The target was a cupredoxin-like domain-containing protein from Bradyrhizobium.

Target sequence: MKPVISSIEIENRVIVAKYQRLMVGAKVVLVEKASDRQLPETATRVASRVPVGALRIRLPDAIKPGTYFLKAFDGHGEQAAQSVDFEIG

Starting binder sequence: SRPFIRLNITDRTGNVHTFLVPAENLSKRQFKRLFRRFLLENGLEGSRREFQEEADEVFKDFQEELAQ

The predicted pose of the binder on its target:
Amino acid sequence: MKPVISSIEIENRVIVAKYQRLMVGAKVVLVEKASDRQLPETATRVASRVPVGALRIRLPDAIKPGTYFLKAFDGHGEQAAQSVDFEIG
Amino acid sequence: SRPFIRLNITDRTGNVHTFLVPAENLSKRQFKRLFRRFLLENGLEGSRREFQEEADEVFKDFQEELAQ
Repeated sequence: MKPVISSIEIENRVIVAKYQRLMVGAKVVLVEKASDRQLPETATRVASRVPVGALRIRLPDAIKPGTYFLKAFDGHGEQAAQSVDFEIG
Repeated sequence: SRPFIRLNITDRTGNVHTFLVPAENLSKRQFKRLFRRFLLENGLEGSRREFQEEADEVFKDFQEELAQ
């Protein structure tokens, strides 16, 4: 079964999402779709293995309006999952 | 010129904890000592294997941030 990031919501400038099957130490980061630029201040590592987990990523204050997605990487730097696209701003 | 490197760690409930590491060249051993202390202080301890796997990745993140 492949890793998944789902259930994207934005509340009070925080992205709230769910994930499944991410390894401990998996990296998750917000990506600007137009440029494919990863926003390094949003990067986080998952500390615990759970069947279904939650992600809360605070939007940078200076984030530009546009289309974004979340990307997850395994411990070898390979893409493990990508969320659906969503709009900010 | 910054005194610390900030590294984000997400716990099992989705809450983010910020690990602050002195912005200086640390050995992997020195870094892991700080990281273990951070995990303990924040109630994030896992198994020995989980610690080693995560610590290696977080150390790489630290080195990348320090080099910027």

All structures and effects on binding described here were computed rather than measured.

The first candidate, G14W, was predicted to bind more weakly than the starting design. G14, in the binder's second strand, lay just within reach of target A54, L55 and R56, and with tryptophan there no reliable binding pose was obtained. A bulky indole may not have fitted where glycine let the chains approach closely. The starting sequence remained the working design.

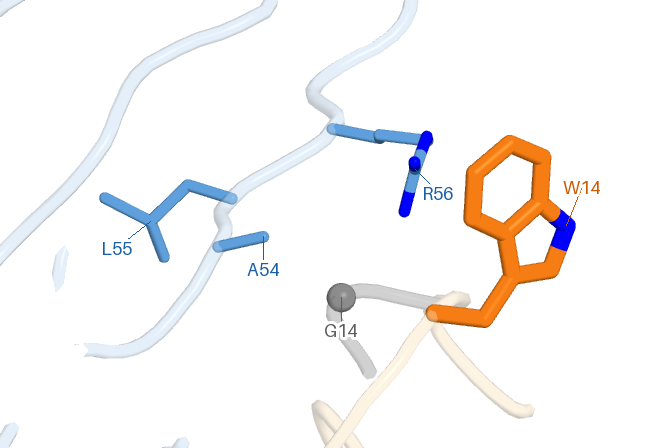
G14W overlaid on the starting pose near target A54, L55 and R56, with the old residue in gray, the new side chain in orange and target residues in blue. Only one of the repeated predictions is pictured each time, with dashes for its possible hydrogen bonds; a bond that most other predictions lack is treated as absent in the text.

With G14D, predicted affinity decreased. The marginal contacts of glycine with target A54, L55 and R56 gave way to an uncertain pose. Although aspartate could in principle pair with target R56, that opportunity apparently did not offset the cost of replacing glycine, and the substitution was dropped.

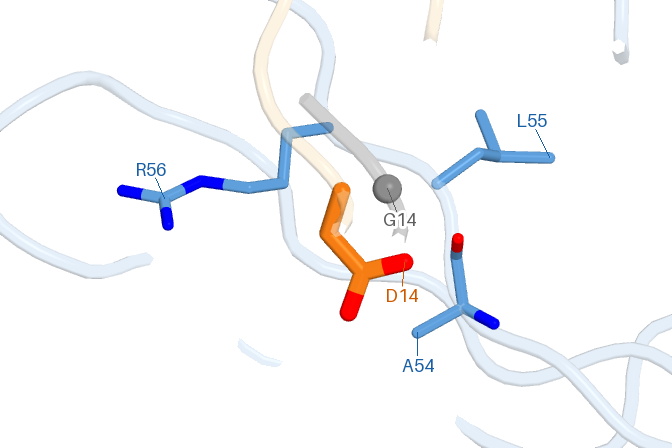
G14D beside target A54, L55 and R56.

V16M, farther along the second strand, left predicted affinity about the same. Methionine, like valine, only grazed target T44 and R56, suggesting that neither side chain contributed much. Elsewhere, binder T10 gained packing against target L55 and binder N15 a hydrogen bond to target R56, but these brought no evident benefit, and V16 was retained.

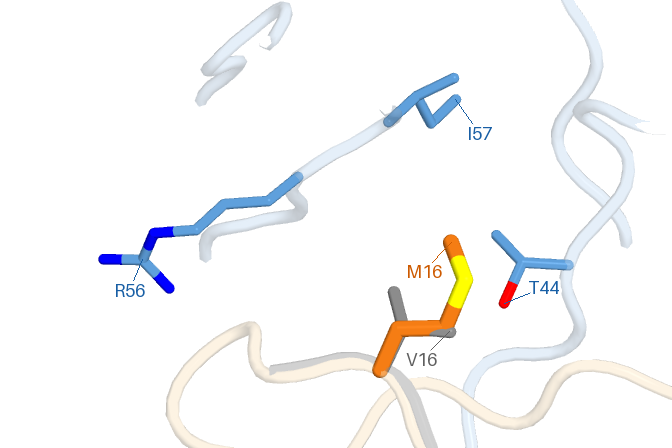
V16M with target T44, R56 and I57.

The G14F substitution was predicted to destabilize the complex and was not kept. With a phenyl ring at the position bordering target A54, L55 and R56, the binder could not be placed reliably. As with tryptophan, there appeared to be no pocket ready to receive an aromatic group.

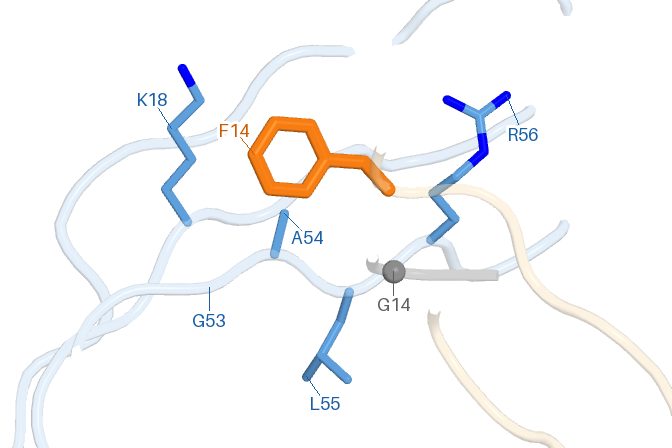
G14F among target K18, G53, A54, L55 and R56.

For G14N/D61N, predicted affinity fell, and neither substitution was retained. Besides replacing the strand glycine, this candidate neutralized D61 in the binder's second helix, which had formed a salt bridge with target R45. Asparagine resembles aspartate in shape but cannot supply its charge. The new pose was uncertain, and either substitution could have been responsible.

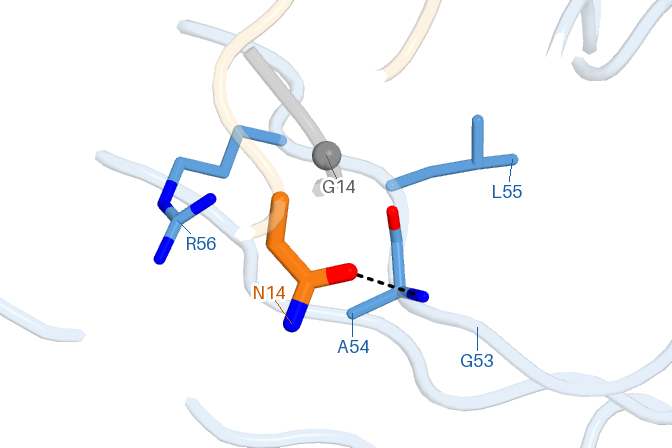
G14N near target G53, A54, L55 and R56.

The candidate carrying E54R, in the second helix, was predicted to bind more weakly and was set aside. E54 had rested against target A47, whereas the arginine variant gave no dependable contacts. A long, positively charged side chain may have been poorly suited to a small nonpolar surface close to target R45.

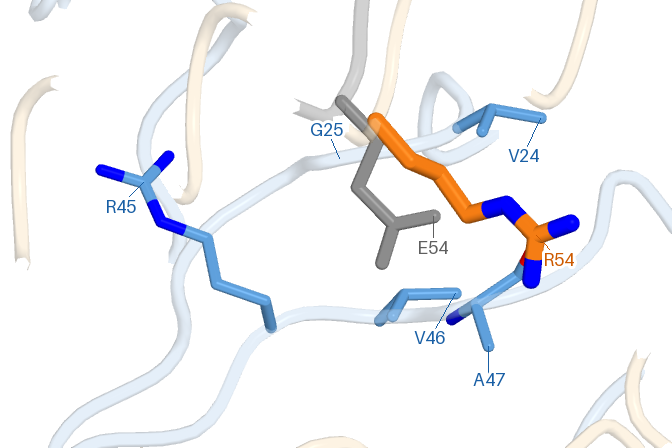
E54R with target V24, G25, R45, V46 and A47.

T13L made no appreciable difference to predicted affinity. This residue, in the loop joining the binder's two strands, hydrogen-bonded to target R56 through its backbone, and leucine preserved that bond. A contact made by the main chain plausibly explained the indifference to the side chain. The working design kept T13.

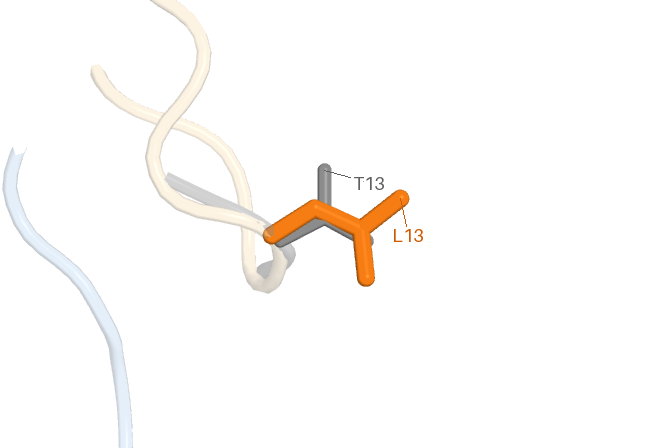
T13L, with no target residue close enough to be drawn.

Predicted affinity decreased with N8T, which was discarded. In the binder's first strand, N8 had hydrogen-bonded to the backbone of target E41 and A43 and packed against target T44, while its own backbone bonded to target T44 and R45. No well-defined pose emerged with threonine. Its shorter, branched side chain probably could not reproduce the reach and hydrogen-bonding pattern of the asparagine amide.

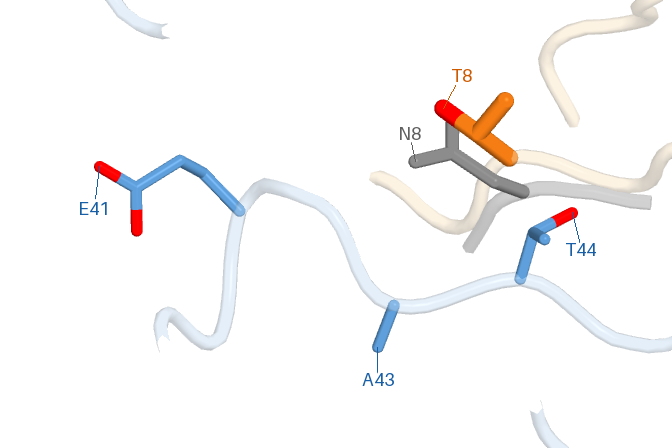
N8T overlaid on the working design's pose, with target E41, A43 and T44.

Together, I9W/E50Y were predicted to destabilize the complex. I9 in the first strand had packed against target A47, and E50 in the second helix against target V24. With both enlarged to aromatics, the binder's placement became uncertain. Crowding at either small target side chain was possible, but the two effects could not be separated, and the working design was unchanged.

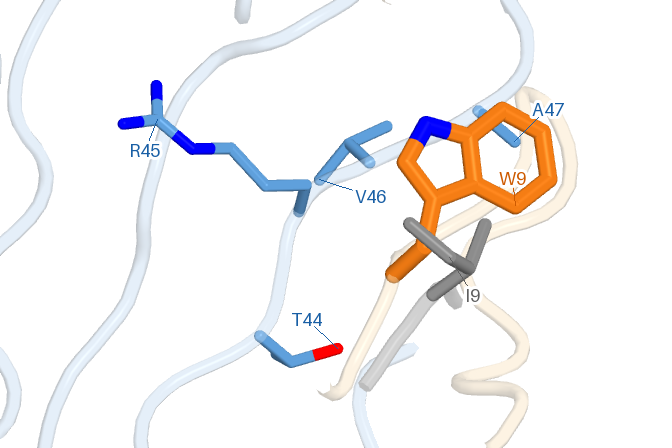
I9W superimposed on the working design's pose beside target T44, R45, V46 and A47.

With E50D/E57L, both in the second helix, predicted affinity rose sharply. D50 preserved the packing of E50 against target V24 and added a salt bridge with target R49. E57 had formed a salt bridge with target R45 and contacted target G75; L57 gave up the charge pair and lay against target G25, R45 and G75. Exposed glycines and the aliphatic stem of an arginine can offer a good surface for leucine.

Elsewhere, binder E53 gained a salt bridge with target R49, binder D61 packed against target R45, and binder R12 formed a main-chain hydrogen bond with target A54. The helix may thus have seated better as a whole, although neither substitution could be credited alone. This candidate became the working design.

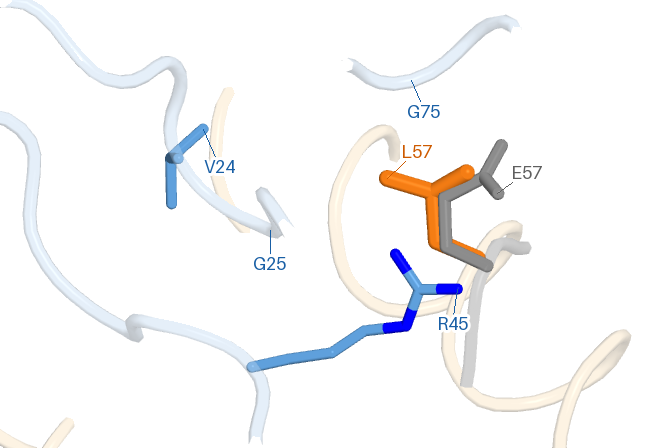
E57L with target V24, G25, R45 and G75.

On this background, G14E caused a large decrease in predicted affinity and was rejected. G14 now shared a main-chain hydrogen bond with target R56, whereas the glutamate variant lacked a reliable pose. Acidic and aromatic replacements had both fared poorly, which suggested a need for the small size or backbone flexibility of glycine.

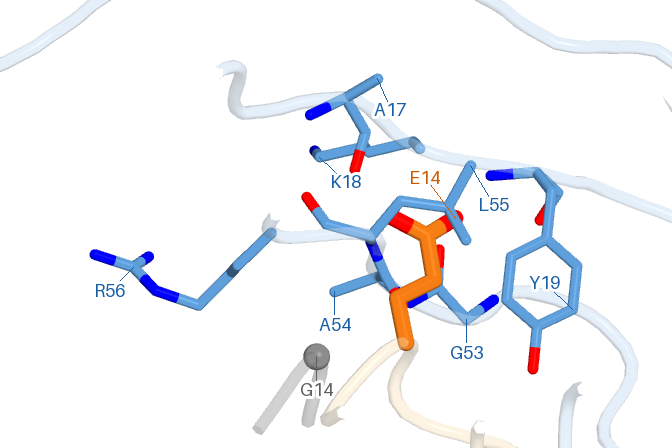
G14E overlaid on the working design's pose, with target residues including K18, Y19, A54, L55 and R56.

Predicted affinity was essentially unchanged by T13V. In the working design, T13 made only glancing contact with target A54 and R56, while V13 formed a backbone hydrogen bond to target R56. The added bond did not translate into an advantage. As with leucine, side-chain identity seemed to matter little here, and threonine stayed.

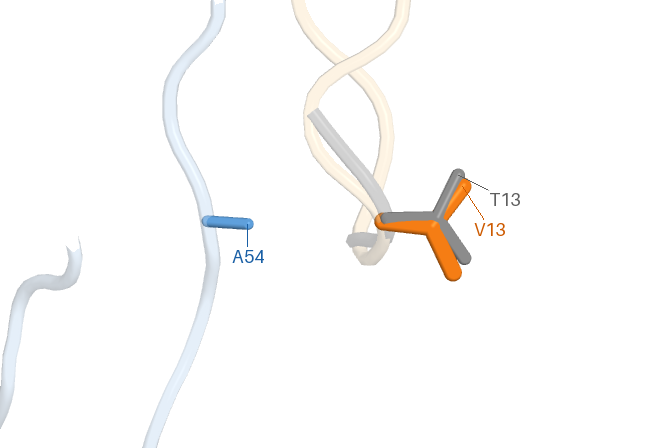
T13V next to target A54.

G46L, in the loop preceding the second helix, was predicted to stabilize the complex. Glycine had made no persistent contact with the target, whereas leucine reached target A47. Binder E54 also gained a hydrogen bond to the backbone of target G25. In exchange, packing of binder I9 against target A47 and of binder D61 against target R45 was lost, as was the bond between binder R12 and target A54. Covering the alanine methyl group from the loop may have outweighed these losses, and G46L was carried forward.

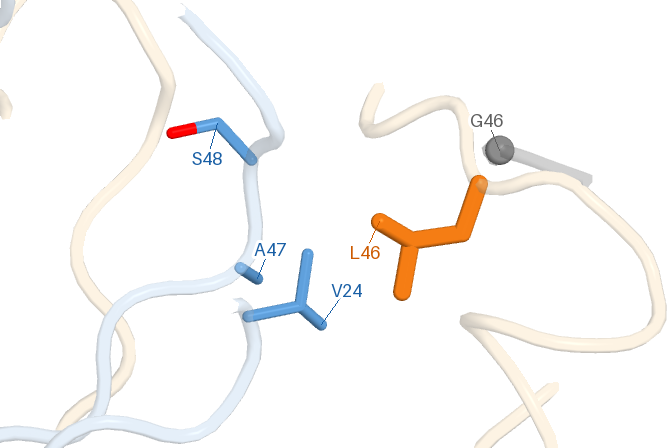
G46L with target V24, A47 and S48.

The I9N/T10W candidate was predicted to bind far more weakly and was not pursued. By this stage I9 only brushed target T44, R45 and A47, but T10 hydrogen-bonded to target T44 and paired its backbone with those of target R45 and A47. The variant had no trustworthy pose. Tryptophan removed the threonine hydroxyl and may have obstructed strand pairing, while asparagine may have disturbed hydrophobic packing within the binder. Their separate contributions were unresolved.

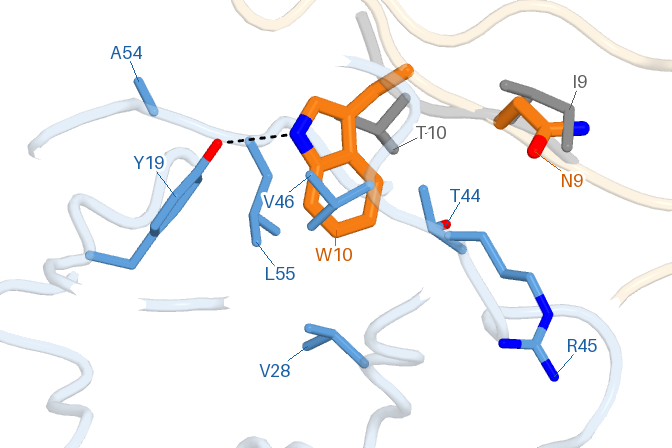
I9N/T10W with target Y19, V28, T44, R45, V46, A54 and L55.

Predicted affinity fell steeply for D11L/D61H, and both aspartates were retained. D11, in the first strand, had been at the fringe of target S48 and A54, and D61 had held its salt bridge with target R45. The new contacts could not be assigned with confidence. Histidine cannot replace a negative charge, so loss of the salt bridge was a plausible cause, but D61H, like D61N, was not examined alone.

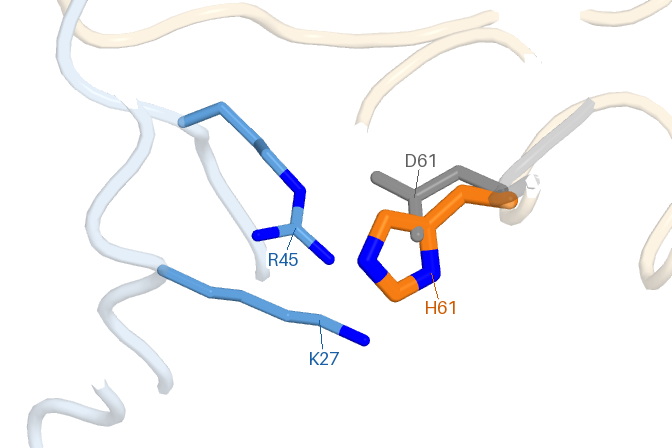
D61H superimposed on the working design's pose near target K27 and R45.

I9D/D50V was predicted to destabilize the complex severely, leaving the working design as it was. I9 had lightly contacted target T44, R45 and A47, while D50 had engaged target V24 and R49; the variant's binding mode was unclear. Valine could not maintain the salt bridge to target R49, and aspartate at binder position 9 may have put a charge in a partly buried site. Either or both could have accounted for the result.

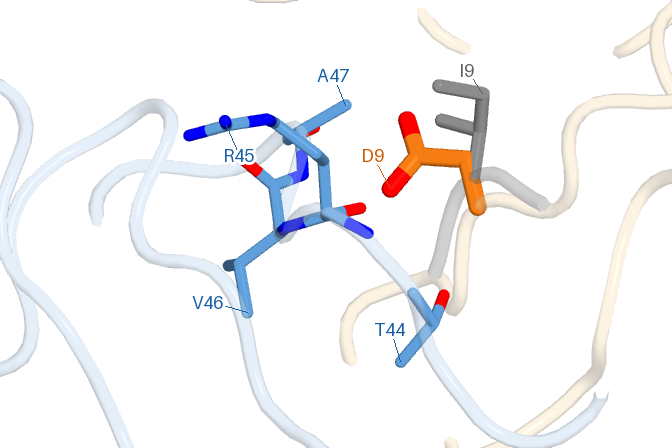
I9D overlaid on the working design's pose beside target T44, R45, V46 and A47.

With L44I, in the same loop as binder L46, predicted affinity increased. Leucine had no sustained contact with the target, and isoleucine came only marginally within reach of target A47. The contacts did not explain the gain, although the branching of isoleucine near the backbone might have adjusted the loop. L44I entered the working design.

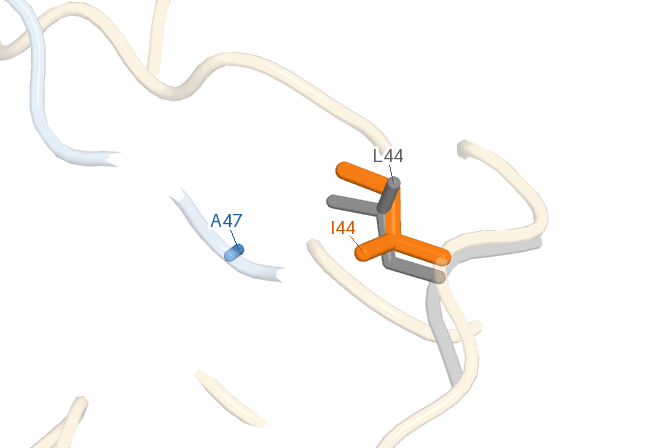
L44I near target A47.

The E54L candidate was predicted to bind more tightly. E54 had packed against target V24 and A47 and hydrogen-bonded to the backbone of target G25, whereas L54 kept only the contact with target A47. Binder L46 also lost its packing against that alanine, and a backbone hydrogen bond from binder T13 to target R56, which had come and gone across the series, disappeared. The contacts alone therefore did not account for the improvement. Leucine may have avoided the cost of partly burying a charge, an interpretation consistent with the earlier result for arginine. E54L was adopted.

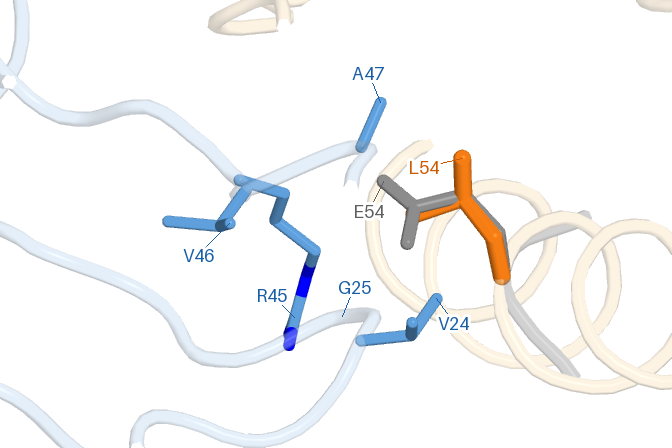
E54L with target V24, G25, R45, V46 and A47.

R12E left predicted affinity at about the same level. In the loop between the binder's strands, arginine had skirted target S48 and V50, and glutamate did likewise while also approaching target A54. Neither formed a salt bridge, which probably explained why charge reversal was tolerated. R12 was retained.

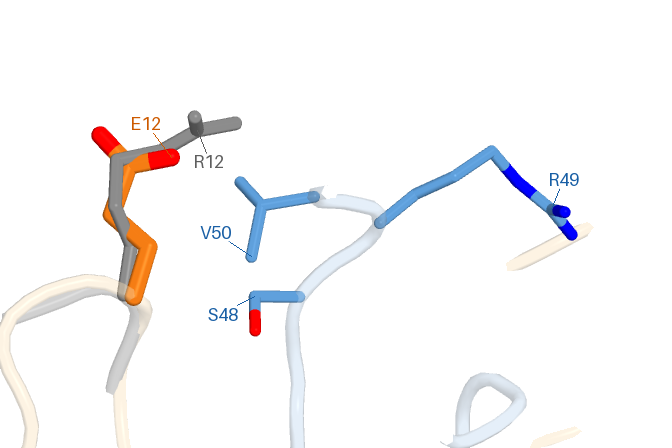
R12E beside target S48, R49 and V50.

The best design overall carried L44I/G46L/E50D/E54L/E57L. It was predicted to bind far more tightly than the starting design, and its interface was modelled with confidence.

Final binder sequence: SRPFIRLNITDRTGNVHTFLVPAENLSKRQFKRLFRRFLLENGIELSRRDFQELADLVFKDFQEELAQ

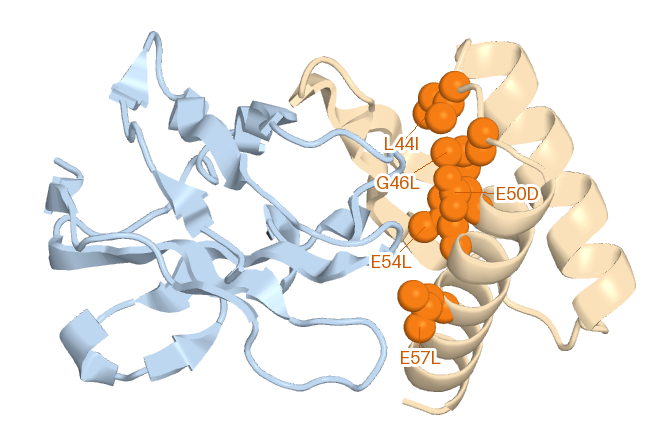
The final complex, with the target in pale blue, the binder in pale orange and the side chains that differ from the start as orange spheres.

Taken together, the predictions favored a binder that paired its strands with the target backbone and laid a helix across the adjoining surface. In the first strand, this meant compact polar residues: N8, bonding to target E41, A43, T44 and R45, and T10, bonding to target T44, R45 and A47. In the second, it meant glycine at position 14, against the backbone of target R56. Along the helix, the favored pattern placed leucines at positions 54 and 57, over target A47 and the target G25, R45 and G75 patch, respectively. Acidic residues flanked them, with binder D50 and E53 pairing with target R49 and binder D61 with target R45. I44 and L46 were preferred in the preceding binder loop, although neither held a firm target contact in the final model.

Binder positions 12, 13 and 16 tolerated the substitutions tried but offered no gain. The predictions argued against adding a side chain at position 14, shortening N8 to threonine or placing arginine at position 54. Less directly, because the evidence came from paired substitutions, they also disfavored bulky or polar replacements for I9, tryptophan at position 10, and loss of the acidic side chains at positions 11, 50 and 61.